User: The target is CRISPR-associated endoribonuclease Cas2: MLTVITYDVNTEDPAGQRRLRKVARHCVNYGQRVQNSVFECVADAAEMVRIKNKLVELIDPEKDSLRFYYLGNKYQTKIEHVGAKPTYEAEGFLAL

The starting antibody Fv, numbered sequentially along each chain, is: VH: EVQLVESGAEVKKPGSSVKVSCKASGDIPSGFVISWVRQAPGQGLEWMGGIVLRLGRTNYAQKFQGRVTITADESTSTAYMELSSLRSEDTAVYYCARLPSVSTVSSTGGDDGVVWGQGTTVTVSS VL: QSALTQPASVSGSLGQSVTISCTGSSSDVGGYDEISWYQQHPGKAPNLMIYDTKRASGVSNRFSGSKSGNTASLTISGLQAEDEADYYCSSQLDATYHVFGGGTKLTVL

Advisor: Every structure and effect on binding described here is a computational prediction, not a measurement.

User: In the first trial, is light-chain Ala95 to Ser expected to keep, gain or lose binding?

Advisor: It is likely to keep it, so the start remains the running best. This CDR-L3 alanine grazes target Arg25. Serine also brushes target Val28, Asn29, Ala90 and Glu91, but forms no firm contact.

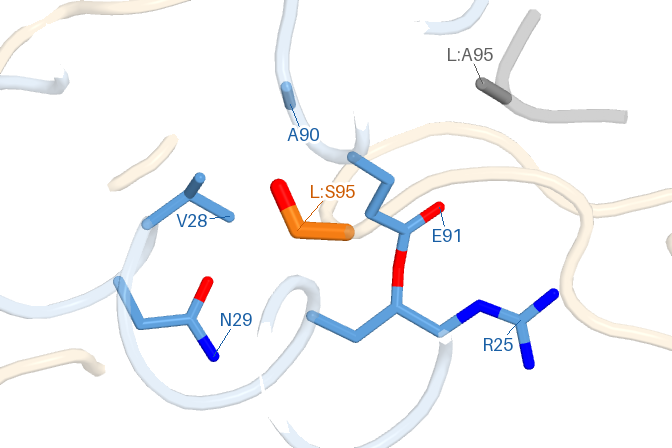
Light-chain Ala95 (gray) to Ser (orange) near target Arg25, Asn29 and Glu91 (blue), with the old binder overlaid on the new pose. Here and below, any dashes link polar atoms that lie close in one sampled model; the text goes by what most predictions agree on, which may be fewer bonds.

User: Is heavy-chain Pro29 to Asp a neutral change for binding?

Advisor: No, it is predicted to be beneficial and joins the running best. In CDR-H1, proline has no lasting contact, whereas aspartate rests against target Tyr30 and hydrogen-bonds to it. That plausibly outweighs the like charge of nearby target Glu47 and hydrogen bonds lost elsewhere, to target Arg25 and Asn29.

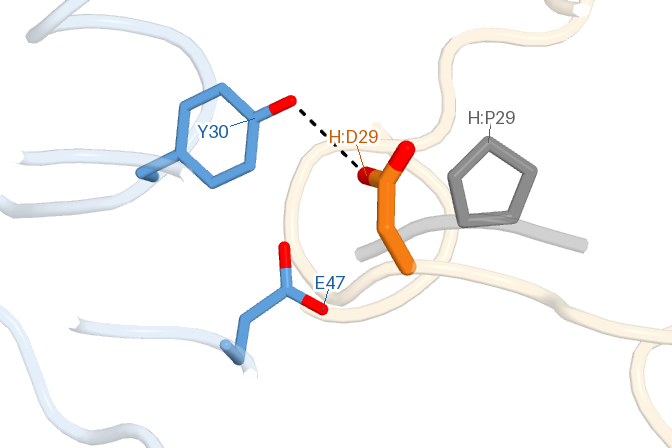
Heavy-chain Pro29 to Asp, with target Tyr30 and Glu47.

User: Suppose heavy-chain Ser30 to Tyr, light-chain Leu93 to Asp and light-chain Asp94 to Trp were present. Would this be a poorer binder?

Advisor: Yes, a poorer one is predicted, so all are dropped. Tyrosine extends serine's contact with target Glu47 to Tyr30, Ala43 and the Val42 backbone. Tryptophan reaches target Arg21, while light-chain position 93 still only skims target Arg25. Heavy-chain Val105 loses its backbone hydrogen bond to target Lys54, but the contacts do not clearly explain the decline.

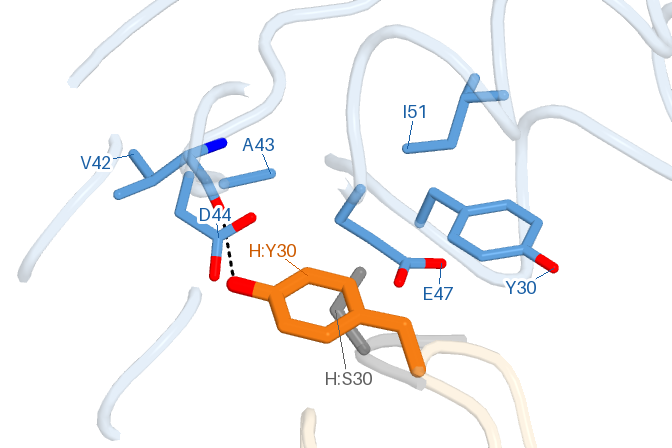
Heavy-chain Ser30 to Tyr, with target Tyr30, Val42, Ala43 and Glu47.

User: Are heavy-chain Asp29 to Trp, Ser30 to Asn and Val105 to Gln likely to make the binder stickier?

Advisor: No, it is expected to be less sticky, and the running best stands. Tryptophan gives up aspartate's hold on target Tyr30, and asparagine loosens the packing against target Glu47. Glutamine preserves the backbone bond to target Lys54, so the CDR-H1 mutations seem the likelier cause.

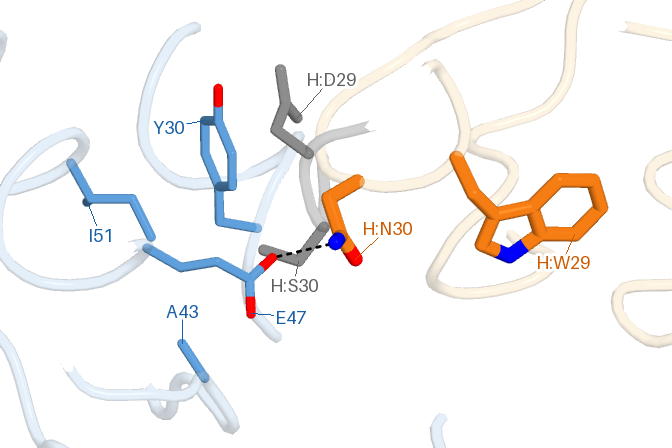
Heavy-chain Ser30 to Asn and Asp29 to Trp, with target Tyr30 and Glu47.

User: Does binding get worse or better with heavy-chain Asp29 to Tyr, heavy-chain Arg54 to Gln and light-chain Asp33 to Ile?

Advisor: Far worse, by prediction, so none is kept. The original residues bond to target Tyr30, the Val42 backbone and Arg21, respectively. Removing these polar anchors together may be too costly, but the variant cannot be placed reliably, leaving its contacts unknown.

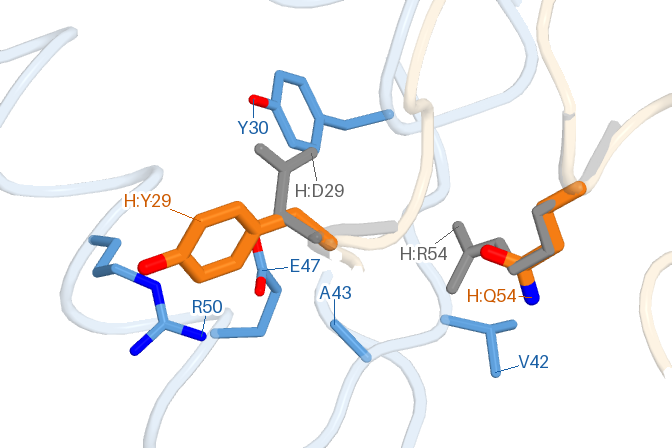
Heavy-chain Arg54 to Gln and Asp29 to Tyr, overlaid on the earlier pose, with target Tyr30, Val42 and Glu47.

User: Is heavy-chain Gly31 to Ser expected to keep, gain or lose binding?

Advisor: It is expected to lose a great deal and is discarded. Glycine lightly touches target Asn29 and Tyr30, and with serine no trustworthy binding arrangement emerges. Perhaps there is no room for a side chain, or CDR-H1 needs a backbone shape that favors glycine.

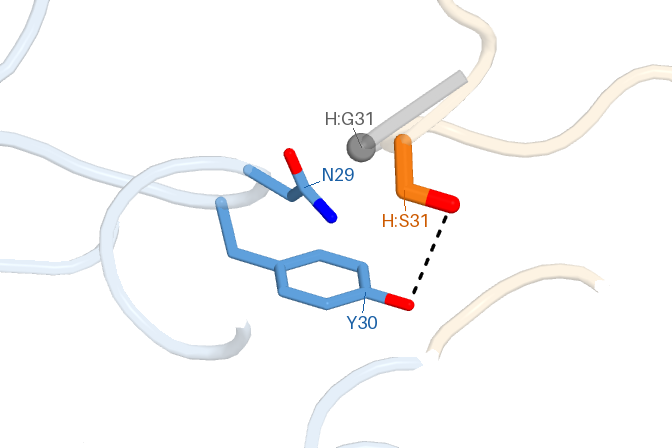
Heavy-chain Gly31 to Ser, with target Asn29 and Tyr30.

User: Is combining heavy-chain Asp29 to Tyr, heavy-chain Arg54 to Lys and light-chain Leu93 to Val neutral?

Advisor: No, it is modelled as detrimental and is not kept. Tyrosine loses the hydrogen bond to target Tyr30. Lysine retains the charge in CDR-H2 but loses arginine's bond to the target Val42 backbone, suggesting that charge alone is insufficient. Valine, like leucine, just grazes target Arg25. Either heavy-chain loss could be responsible.

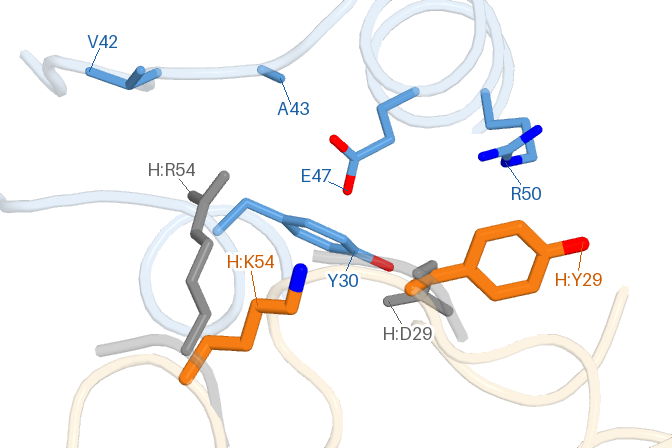
Heavy-chain Asp29 to Tyr and Arg54 to Lys, with target Tyr30, Val42, Glu47 and Arg50.

User: Suppose heavy-chain Val102 to Met, heavy-chain Ser106 to Met and light-chain Asp52 to Gln were present. Would binding be poorer?

Advisor: Yes, predicted binding is far poorer, so the running best stays. The CDR-H3 valine nestles against target Lys22 and Leu58, and its backbone bonds to target Lys54, while the other two residues make little or no contact. The longer methionine may not fit in valine's place, though the variant's position is too uncertain to tell.

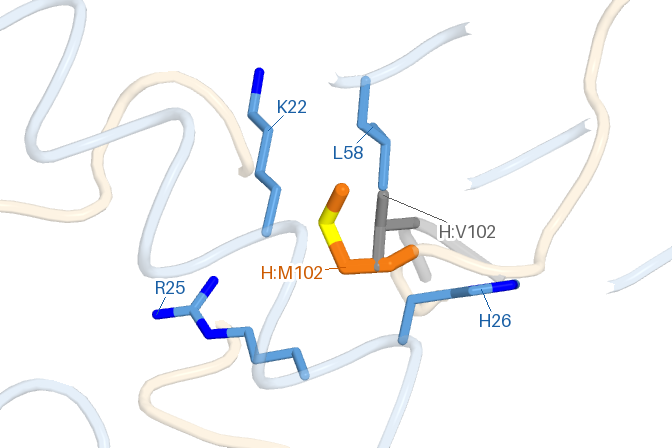
Heavy-chain Val102 to Met, with target Lys22, Arg25, His26 and Leu58.

User: Is heavy-chain Val114 to Gly likely to make the binder stickier?

Advisor: No, computed binding is about unchanged, and valine stays. Neither residue makes a lasting target contact from this part of CDR-H3.

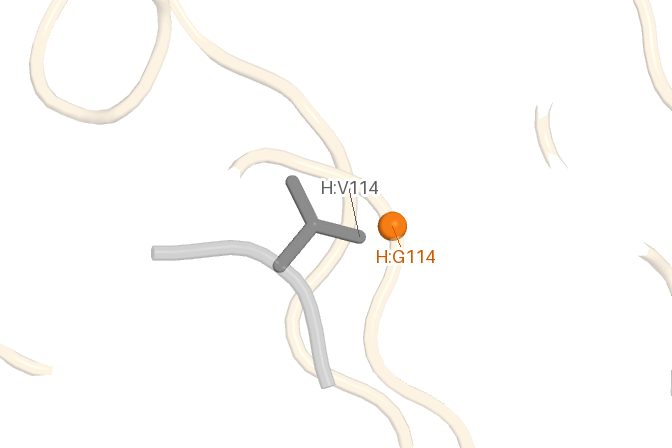
Heavy-chain Val114 to Gly, with no target residue close enough to draw.

User: Should light-chain Asp94 to Ser keep, gain or lose binding?

Advisor: It is expected to keep it, leaving the running best as it is. Both side chains merely skim target Arg25, so the negative charge appears to contribute little here.

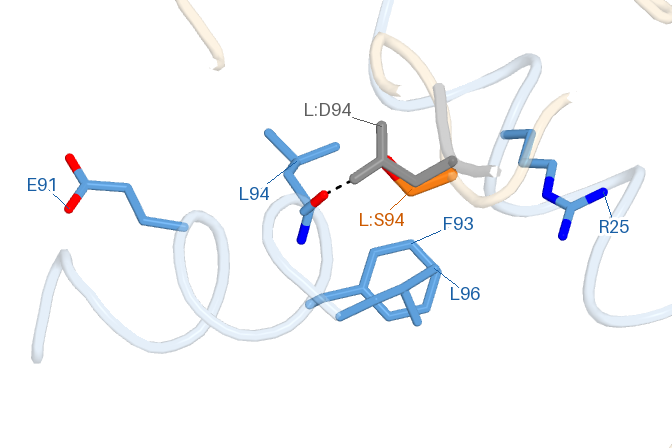
Light-chain Asp94 to Ser, with target Arg25, Glu91 and Phe93.

User: Is light-chain Ala95 to Phe a neutral change?

Advisor: Yes, it is predicted to be neutral and is not carried forward. Alanine now sits against target Arg25 and Val28, and phenylalanine also covers target Ala24 and Ala90 through Phe93. The contacts do not explain why this broader packing brings no gain.

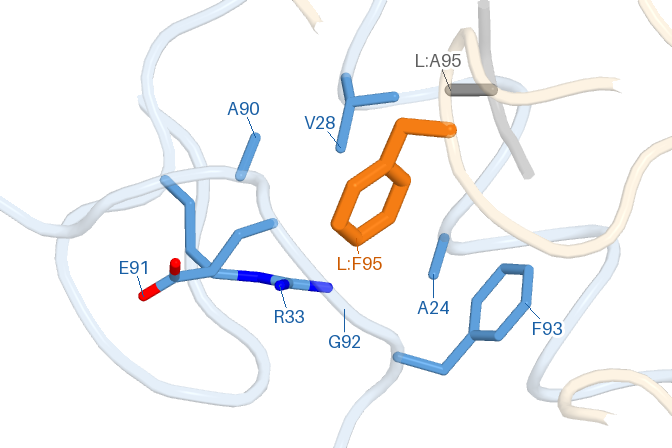
Light-chain Ala95 to Phe, with target Ala24, Val28 and Ala90 through Phe93.

User: Suppose heavy-chain Ser30 to Pro, light-chain Asp94 to Glu and light-chain Ala95 to Ser were present. Would this be a poorer binder?

Advisor: No, a better one is predicted, and it becomes the running best. Proline keeps serine's packing against target Glu47 and adds Tyr30, an aromatic partner suited to its ring. Glutamate only brushes target Arg25 and Glu91. Light-chain Ser95 trades alanine's packing for hydrogen bonds to target Asn29 and, through its own backbone, Glu91. That serine alone is neutral in the starting design, and no single mutation can take the credit.

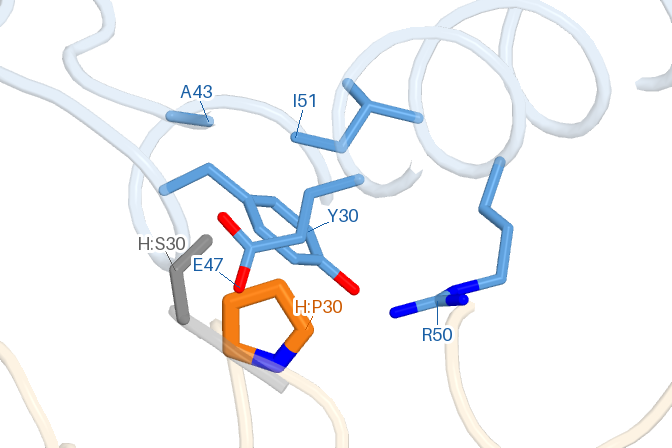
Heavy-chain Ser30 to Pro, with target Tyr30 and Glu47.

User: Is light-chain Gly30 to Phe likely to make the binder stickier?

Advisor: No, modelled binding is about the same, so glycine stays. Despite its size, the ring makes only the glancing contact with target Arg21 that this CDR-L1 position already has.

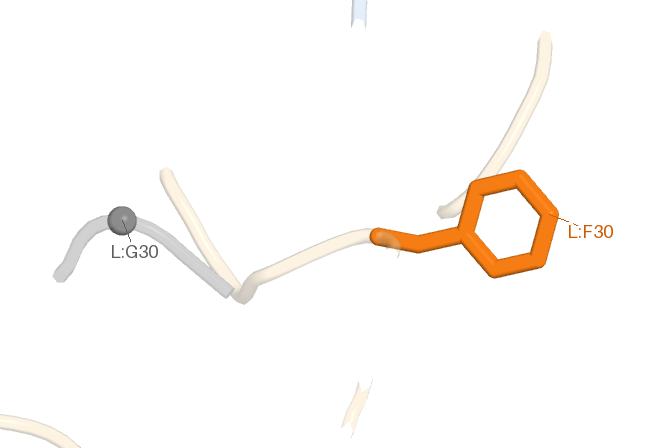
Light-chain Gly30 to Phe, with the old binder overlaid on the new pose and no target residue close enough to draw.

User: Does binding get worse or better with heavy-chain Asp29 to Lys, heavy-chain Ser103 to Thr and light-chain Glu94 to Asp?

Advisor: Far worse, according to the prediction, and all are dropped. Heavy-chain Asp29 and Ser103 hydrogen-bond to target Tyr30 and His26, respectively, while the glutamate is peripheral. Charge reversal or threonine's extra methyl might disrupt those bonds, but there is no dependable model of the new complex.

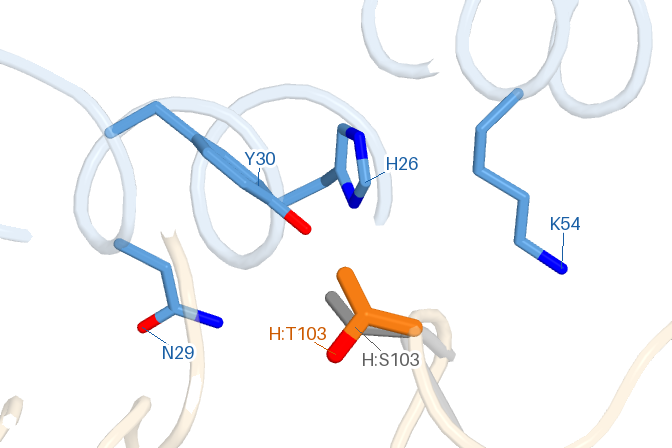
Heavy-chain Ser103 to Thr, overlaid on the earlier pose, with target His26 and Asn29.

User: Is light-chain Gln92 to Glu expected to keep, gain or lose binding?

Advisor: It is expected to gain binding and joins the running best. Glutamine lies against target Arg25 and bonds to it through the binder's backbone. Glutamate, similar in shape, keeps the packing and forms a salt bridge instead. Light-chain Asp33 also gains a salt bridge to that arginine, so better charge matching probably explains the improvement.

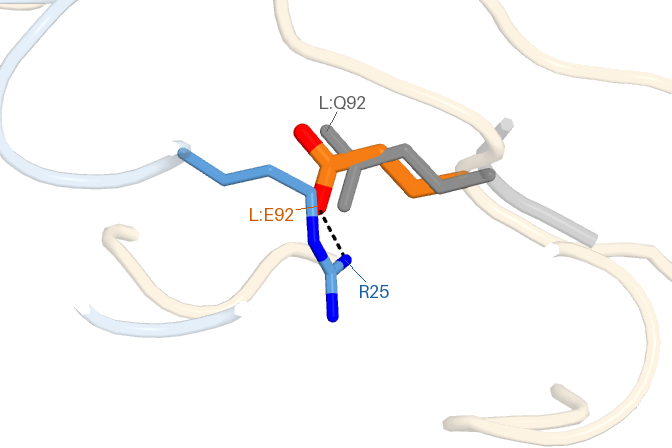
Light-chain Gln92 to Glu, with target Arg25.

User: Which design is best overall, and what does this target want?

Advisor: The best carries heavy-chain Pro29 to Asp and Ser30 to Pro, with light-chain Gln92 to Glu, Asp94 to Glu and Ala95 to Ser. It is predicted to bind far better than the start, with moderate confidence in its interface.

Its sequence is: VH: EVQLVESGAEVKKPGSSVKVSCKASGDIDPGFVISWVRQAPGQGLEWMGGIVLRLGRTNYAQKFQGRVTITADESTSTAYMELSSLRSEDTAVYYCARLPSVSTVSSTGGDDGVVWGQGTTVTVSS VL: QSALTQPASVSGSLGQSVTISCTGSSSDVGGYDEISWYQQHPGKAPNLMIYDTKRASGVSNRFSGSKSGNTASLTISGLQAEDEADYYCSSELESTYHVFGGGTKLTVL

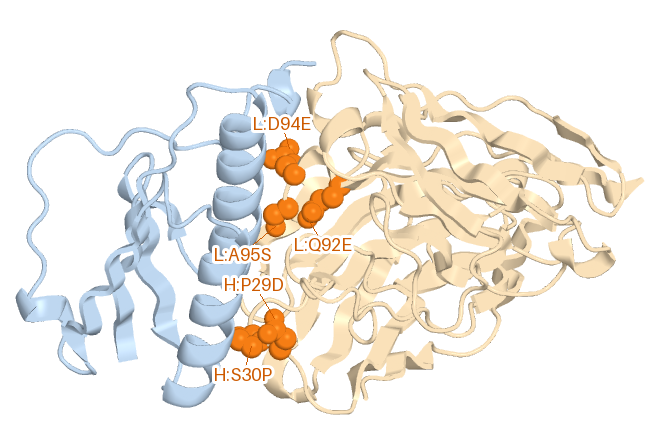
The final complex, with the target pale blue, the binder pale orange and side chains differing from the start as orange spheres.

The predictions favor an acidic light chain facing the target's basic helix. Light-chain Asp33, Glu34, Asp52 and Glu92 form salt bridges across target Arg18, Arg21, Lys22 and Arg25, and the small, polar light-chain Ser95 bonds to target Asn29.

Around target Tyr30 and Glu47, they favor heavy-chain Asp29 for hydrogen bonding, Pro30 and Leu55 for packing, Gly31 with no side chain, and Arg54 for a salt bridge. In CDR-H3, they favor keeping compact, hydrophobic Val102 against the basic helix and the hydroxyl of Ser103 beside target His26 and Asn29.

They argue against serine at heavy-chain position 31 and, on evidence from combined mutations only, against replacing heavy-chain Asp29, Arg54, Val102 or Ser103, or light-chain Asp33. Extra aromatic bulk brings no predicted gain in any variant tried, even where it touches more of the target.